Q: The target is a DUF5615 domain-containing protein from Gammaproteobacteria, possibly just one domain of it: MLLIDENLSYKLAARLNNDFQDTVAVARLPSLGEGAPDTAVWEYAKEHGLTLLTKDKDFVDYWKRFGPPPKVIRLEIGNSRLQASEALVRNNKNLIFQFINTPQQGLLFLNGG

The starting binder is a nanobody, numbered sequentially rather than by an antibody scheme: QVQLVESGGGVVQPGRSLRLSCAASGSTSGIALMGWYRQAPGKQRELVASIWTGSGITNYADSVKGRFTISRDNSKNTMYLQMNSLKPEDTAVYYCYAENASGTGKGREDYYKYWGQGTQVTVSS

Here is the predicted structure of the unmutated complex.
């Protein structure tokens, strides 16, 4: 359901799977892998119905230029540990599911407050 | 290692239905995505449908939406493609596809992406 961008720990995929089934990491997909170009990541997410989870603005720029699909969630967190990223996503579970299921929405920002 | 074996291909008249099956065997626990690709003569291989094994979320090529349905039987490690309202343009070799998304590194990376050998579907009067 979520595609974890390389600017986040690939370990998030396993940690989030109880709440967000079929969450996968770019770094661990054989079709993508470490160093995959952003264009390939965007197209994979679009083709297979995944929502991108990222910390940087490159995929926000893709959203502005190309529109959804895929949907993009940008975490606005600084130098945060894996646990902080996990907590931010998990604490916003209902909001994220509402976002994914709302056809007109394509971009969501989450911050740690 | 995962092996994928397709079945159910054949020759049918336009407007008829076929059901393709893909049996997965071996180390299947890490497979996160399964799907069907097809290749017509002189054309590139294209995605037909895919399914995520946990959530059951499906995706379809525009050319088959509303006519084809992908599904899985978890108890048998078998994926299906129900193909209704077949057209001559659906004539192709259909390949089963699976992708491991775990990345846990217990095996070699070349064991994480798998293809079947293909089954021929011909739609002709």

Where do they meet?

A: The site spans target helix residues R28, Y44, E47 and H48, and loop residues M1, Q21, D22, V24, L29, P30, S31, G49 and L50. The binder's CDR2 lies across D22 and H48, while CDR3 reaches R28, P30 and S31. Every structure and binding outcome here is computed, and none comes from measurement.

Q: The first variant combines G54N and N59G in CDR2 with A101L in CDR3. G54's backbone hydrogen-bonds to target D22, N59 bonds to target H48's backbone, and A101 touches target V24. What happens?

A: Binding is predicted to strengthen greatly, making this the incumbent. The binder repositions: N54 adds a side-chain bond to D22, G59 only grazes the target, and L101 covers target L29 and P30. Leucine plausibly suits that nonpolar patch, but no edit can be credited separately.

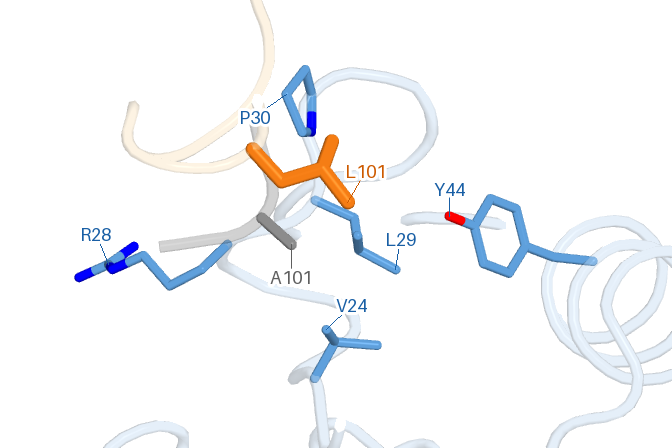
A101L near target V24, R28, L29, P30 and Y44, with the old side chain gray, the new one orange and target residues blue. Dashes in these pictures mark polar contacts in a single prediction; the discussion ignores those that don't recur across predictions.

Q: Y112 in CDR3 rests against target P30. What does Y112L do?

A: It is predicted to diminish binding sharply, so the incumbent stays. Leucine hardly reaches P30, although binder K113 gains a bond to target S31. It may be a poor substitute for a flat ring against proline.

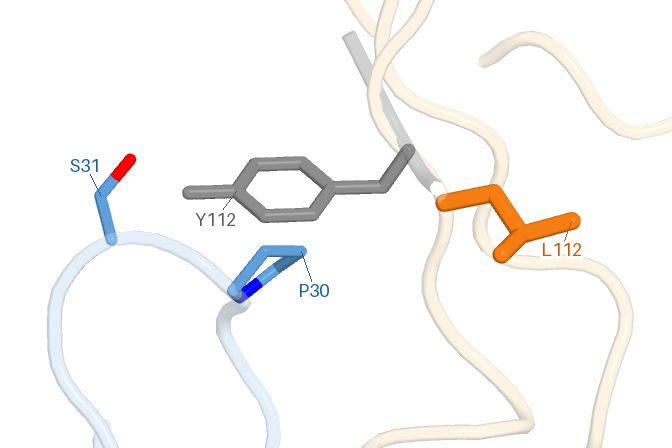
Y112L beside target P30 and S31.

Q: What about S55N with K106R? S55 in CDR2 touches target Q21 and bonds to target D22 through backbone and side chain; K106 in CDR3 touches target L32.

A: The pair is predicted to weaken binding severely and is dropped. No reliable bound arrangement emerges, so new contacts cannot be read. Asparagine might disrupt serine's close fit with D22, but K106R could also be responsible.

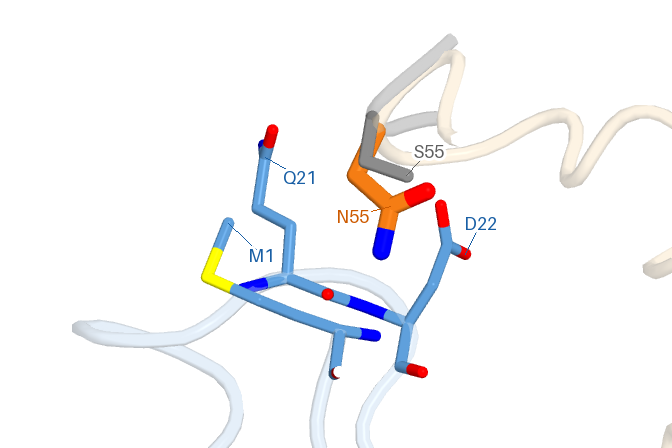
S55N near target M1, Q21 and D22, with the variant laid onto the earlier design's pose.

Q: G59 skims target E47, H48 and G49, and G107 in CDR3 skims target P30. How do G59N and G107P fare?

A: Predicted binding weakens greatly, and neither is kept. N59 bonds to the H48 and G49 backbones, and P107 meets target L29, P30 and G33. However, the binder moves, and its D62 loses a salt bridge to target K46. Proline may constrain the loop unfavorably, though its effect is not isolated.

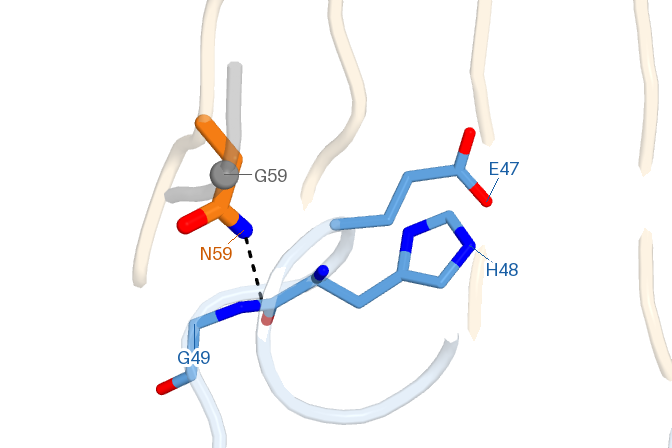
G59N beside target E47, H48 and G49.

Q: And G107K alone, at that same glycine skimming target P30?

A: This is predicted to boost binding and becomes the incumbent. K107 lies against P30 and forms a backbone-to-backbone hydrogen bond with it, while binder Y112 gains contact with target S31. The benefit probably reflects loop placement and packing, since no salt bridge appears.

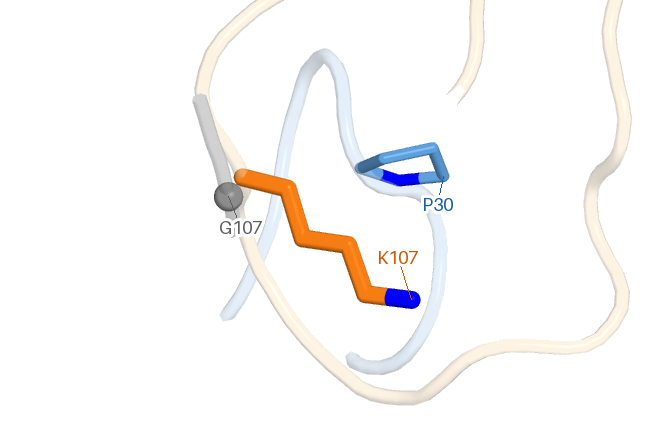
G107K beside target P30.

Q: S50 in CDR2 hydrogen-bonds to target H48. What follows from S50N?

A: The edit is predicted to weaken binding substantially and is discarded. N50 touches H48 without the bond, the binder shifts, and its framework L47 loses contact with H48. The short hydroxyl seems to fit where a longer amide cannot.

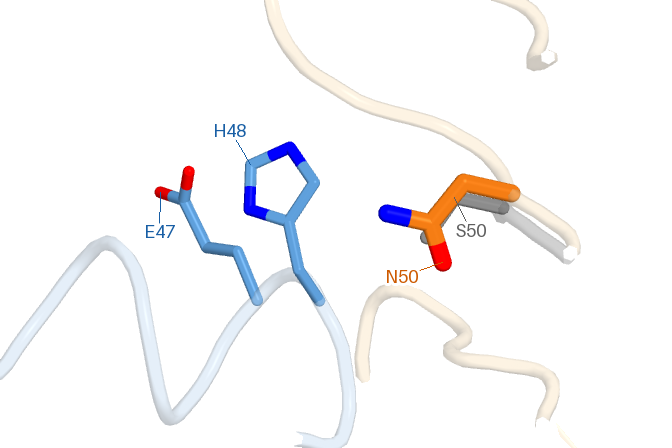
S50N beside target E47 and H48.

Q: T53 in CDR2 only brushes target D22. What does T53R change?

A: Predicted binding is essentially unchanged, so the incumbent stands. Arginine also just brushes D22, forming no salt bridge. Gains elsewhere, including binder W52 against target Y44 and binder Y97 bonding to target S31, may offset the lost N54 side-chain bond and D62 salt bridge.

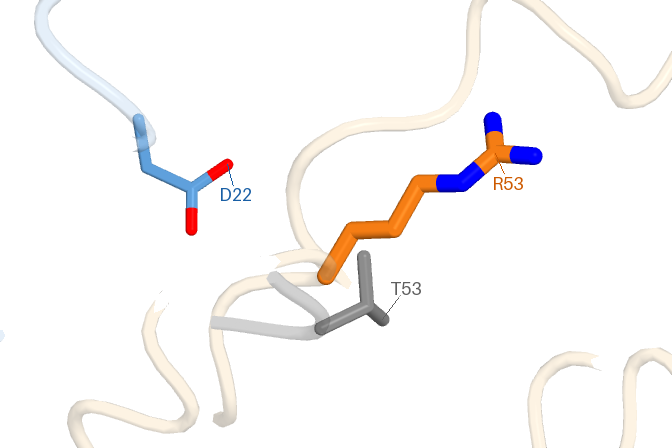
T53R beside target D22.

Q: L33 in CDR1 leans on target H48, and G105 in CDR3 makes a backbone-to-backbone bond with target R28. What about L33V plus G105L?

A: Together they are predicted to diminish binding markedly and are set aside. V33 scarcely reaches H48, and L105 touches R28 without the backbone bond. The binder's S50–H48 and K107–P30 bonds to the target also disappear. Valine may be too short, or the loop may need glycine's flexibility.

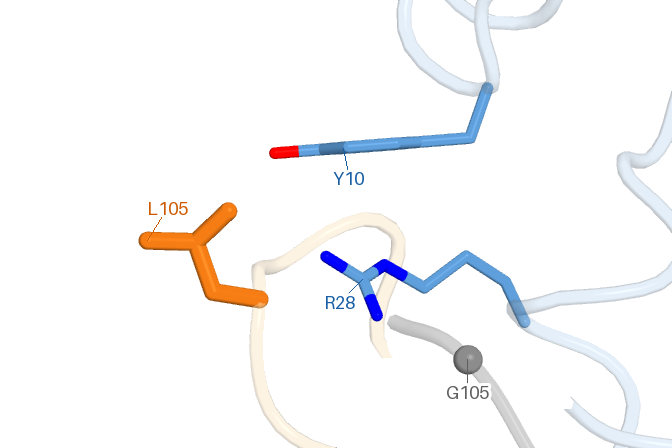
G105L near target Y10 and R28, with the old binder laid onto the new pose.

Q: How about G56H, G59S and Y112R? In CDR2, G56 grazes target D22 and G59 grazes target E47, H48 and G49; Y112 contacts target P30 and S31.

A: This variant is predicted to weaken binding and is not adopted. S59 bonds to the E47 and G49 backbones, but H56 still only grazes D22, and R112 makes little contact with P30. The binder shifts and its T104 leaves target R28, so the losses may outweigh the new bonds.

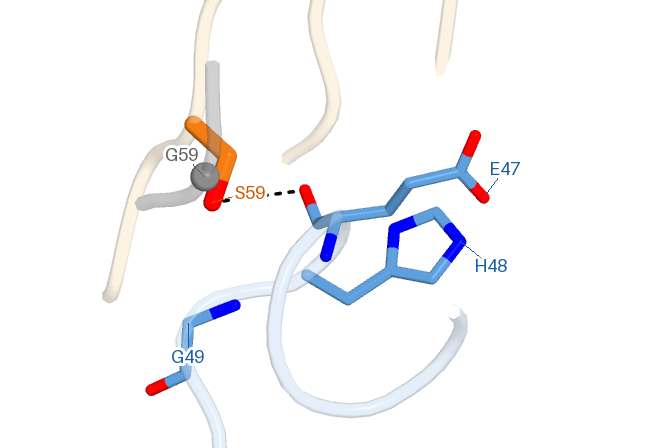
G59S beside target E47, H48 and G49.

Q: What if T53R accompanies Y112G? T53 brushes target D22, and Y112 lies against target P30 and S31.

A: The combination is predicted to strengthen binding and becomes the incumbent. Both new residues touch the target only faintly, and changes elsewhere mirror T53R alone. Since that edit was neutral, glycine probably makes the difference, at least alongside R53. The contacts don't explain why; added loop freedom is one possibility.

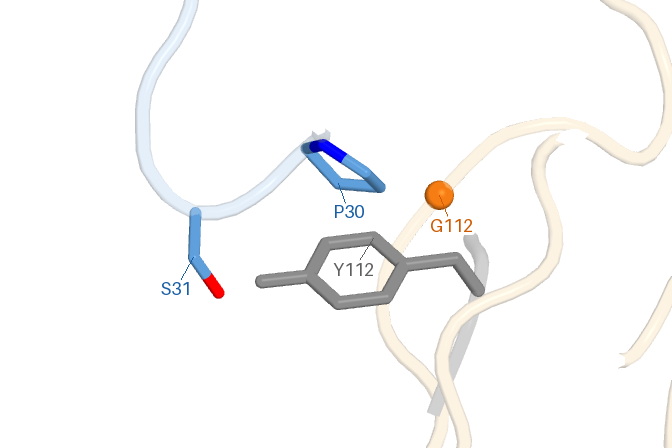
Y112G beside target P30 and S31.

Q: Y111 in CDR3 bonds to target R28's backbone and lies against R28 and P30, while G112 skims target P30. What do Y111K and G112Y do?

A: They are predicted to diminish binding, leaving the incumbent in place. Y112 regains P30, but K111 has no lasting hold on the target. Losing Y111's ring and hydrogen bond is a plausible cost, as is giving up G112.

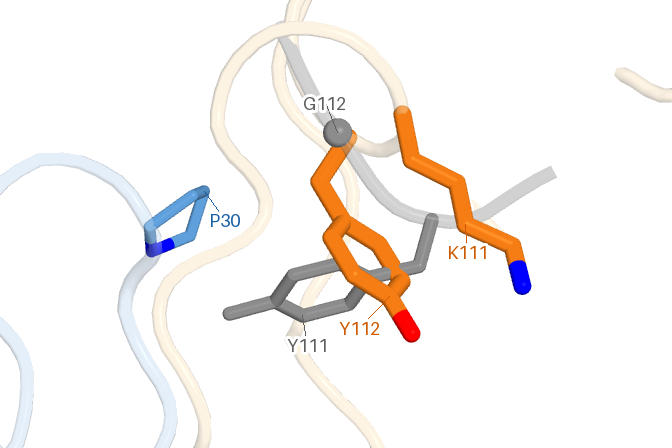
Y111K and G112Y near target P30, with the old binder laid onto the new pose.

Q: Consider G56D, L101M and G112I. G56 skims target D22, L101 covers target V24, L29 and P30, and G112 skims P30.

A: Binding is predicted to weaken considerably, and all are rejected. D56 makes no consistent contact, M101 loses P30, I112 hardly touches it, and binder Y111 loses its bond to target R28. Aspartate near the acidic D22 may be unfavorable, but the causes cannot be separated.

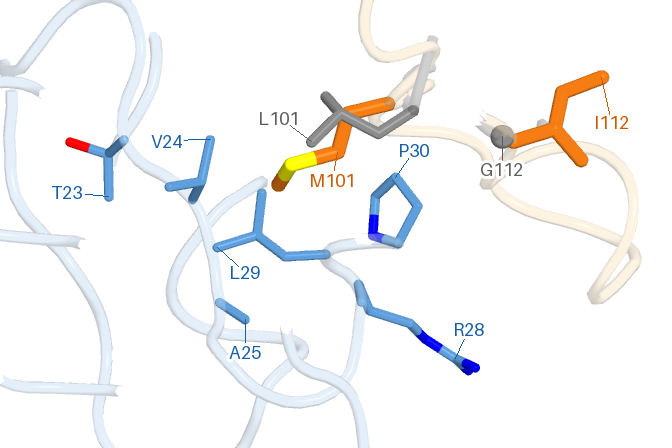
L101M and G112I near target T23, V24, A25, R28, L29 and P30.

Q: L33 leans on target H48. How does L33I compare?

A: Predicted binding holds about level, and the incumbent keeps leucine. Isoleucine preserves the H48 contact, suggesting that either nonpolar side chain of this size serves.

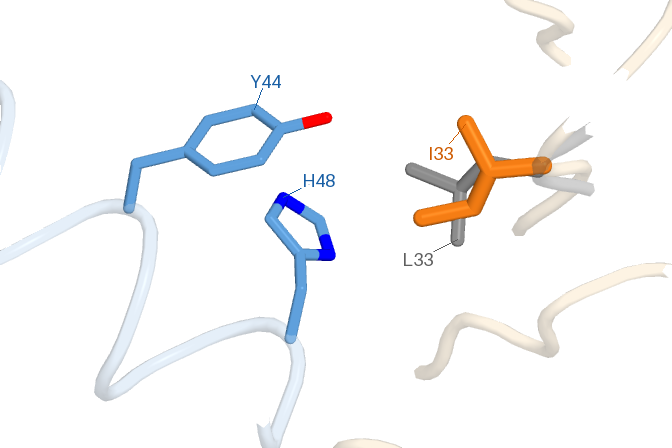
L33I beside target Y44 and H48.

Q: What about Y111W with G112I? Y111 bonds to target R28's backbone and touches R28 and P30; G112 grazes P30.

A: The pair is predicted to diminish binding and is not retained. Tryptophan keeps both neighbors but loses the bond, and I112 only grazes P30. Tyrosine's hydroxyl may matter, although isoleucine could also hinder the loop.

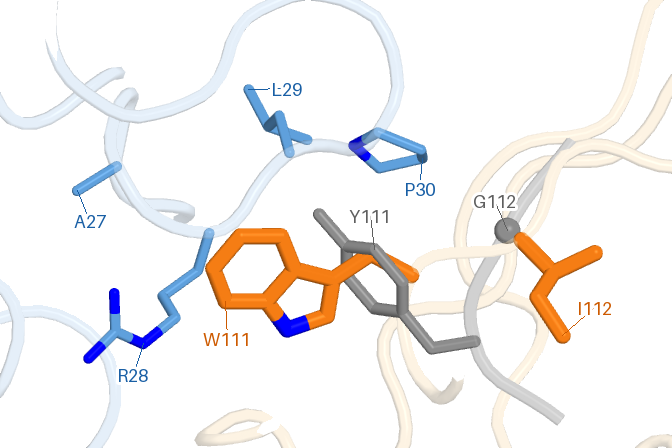
Y111W and G112I near target A27, R28, L29 and P30.

Q: G59 now just brushes target E47. What does G59S do alone?

A: It leaves predicted binding about the same, so glycine stays. S59 bonds to the target's E47 and G49 backbones and touches H48. Those bonds may merely replace bonds to water.

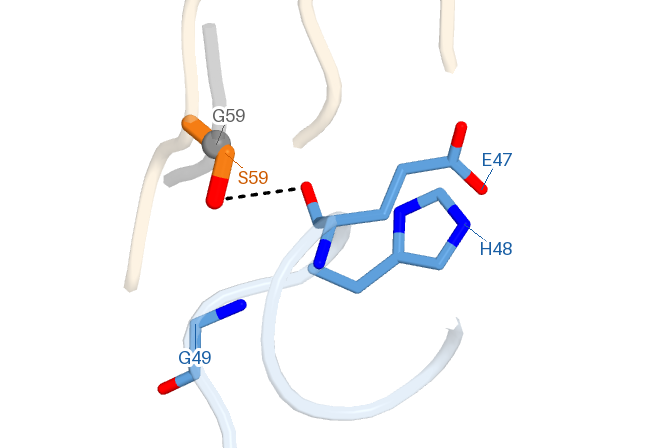
G59S on its own, beside target E47, H48 and G49.

Q: In CDR3, N100 skims target P30, and L101 covers target V24, L29 and P30. What comes of N100E and L101Y?

A: Predicted binding hardly changes, and the incumbent remains. E100 stays peripheral. Y101 touches target V24, R28 and L29 and bonds to target A25's backbone, but binder Y111 loses its hold on R28. One tyrosine's gain may cancel the other's loss.

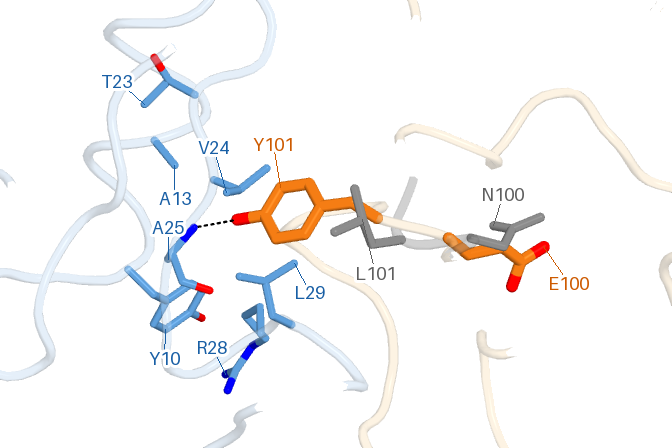
L101Y and N100E near target Y10, A13, T23, V24, A25, R28 and L29.

Q: Which design comes out best overall?

A: The one carrying T53R, G54N, N59G, A101L, G107K and Y112G. It has a confidently modelled interface and is predicted to bind far more strongly than the start: QVQLVESGGGVVQPGRSLRLSCAASGSTSGIALMGWYRQAPGKQRELVASIWRNSGITGYADSVKGRFTISRDNSKNTMYLQMNSLKPEDTAVYYCYAENLSGTGKKREDYGKYWGQGTQVTVSS

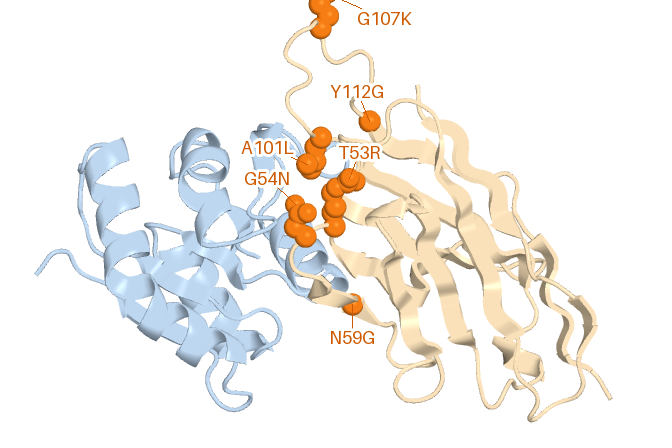
The final complex, with the target pale blue, the binder pale orange and side chains that differ from the start as orange spheres.

Q: What does this target want from a binder?

A: Around target H48, the predictions favor serine at binder position 50, leucine or isoleucine at 33, and glycine or serine at 59. Binder L47 and W52, never varied, also cradle H48. At target D22, they favor keeping the hydrogen bonds from the binder's N54 and S55, though neither is tested alone.

Across target V24, L29 and P30, they favor a sizable hydrophobic residue at 101, with Y111 bonding to target R28's backbone and K107 in place of glycine. Binder Y97 and E99 supply hydrogen bonds to target S31. Glycine is favored at 112, at least alongside R53.

The clearest edits to avoid are S50N and Y112L. With less certainty, because they come in combinations, the predictions also disfavor valine at 33, proline at 107, and replacing S55, G56, G105 or Y111. Extra hydrogen bonds alone do not ensure stronger predicted binding, particularly when existing contacts give way.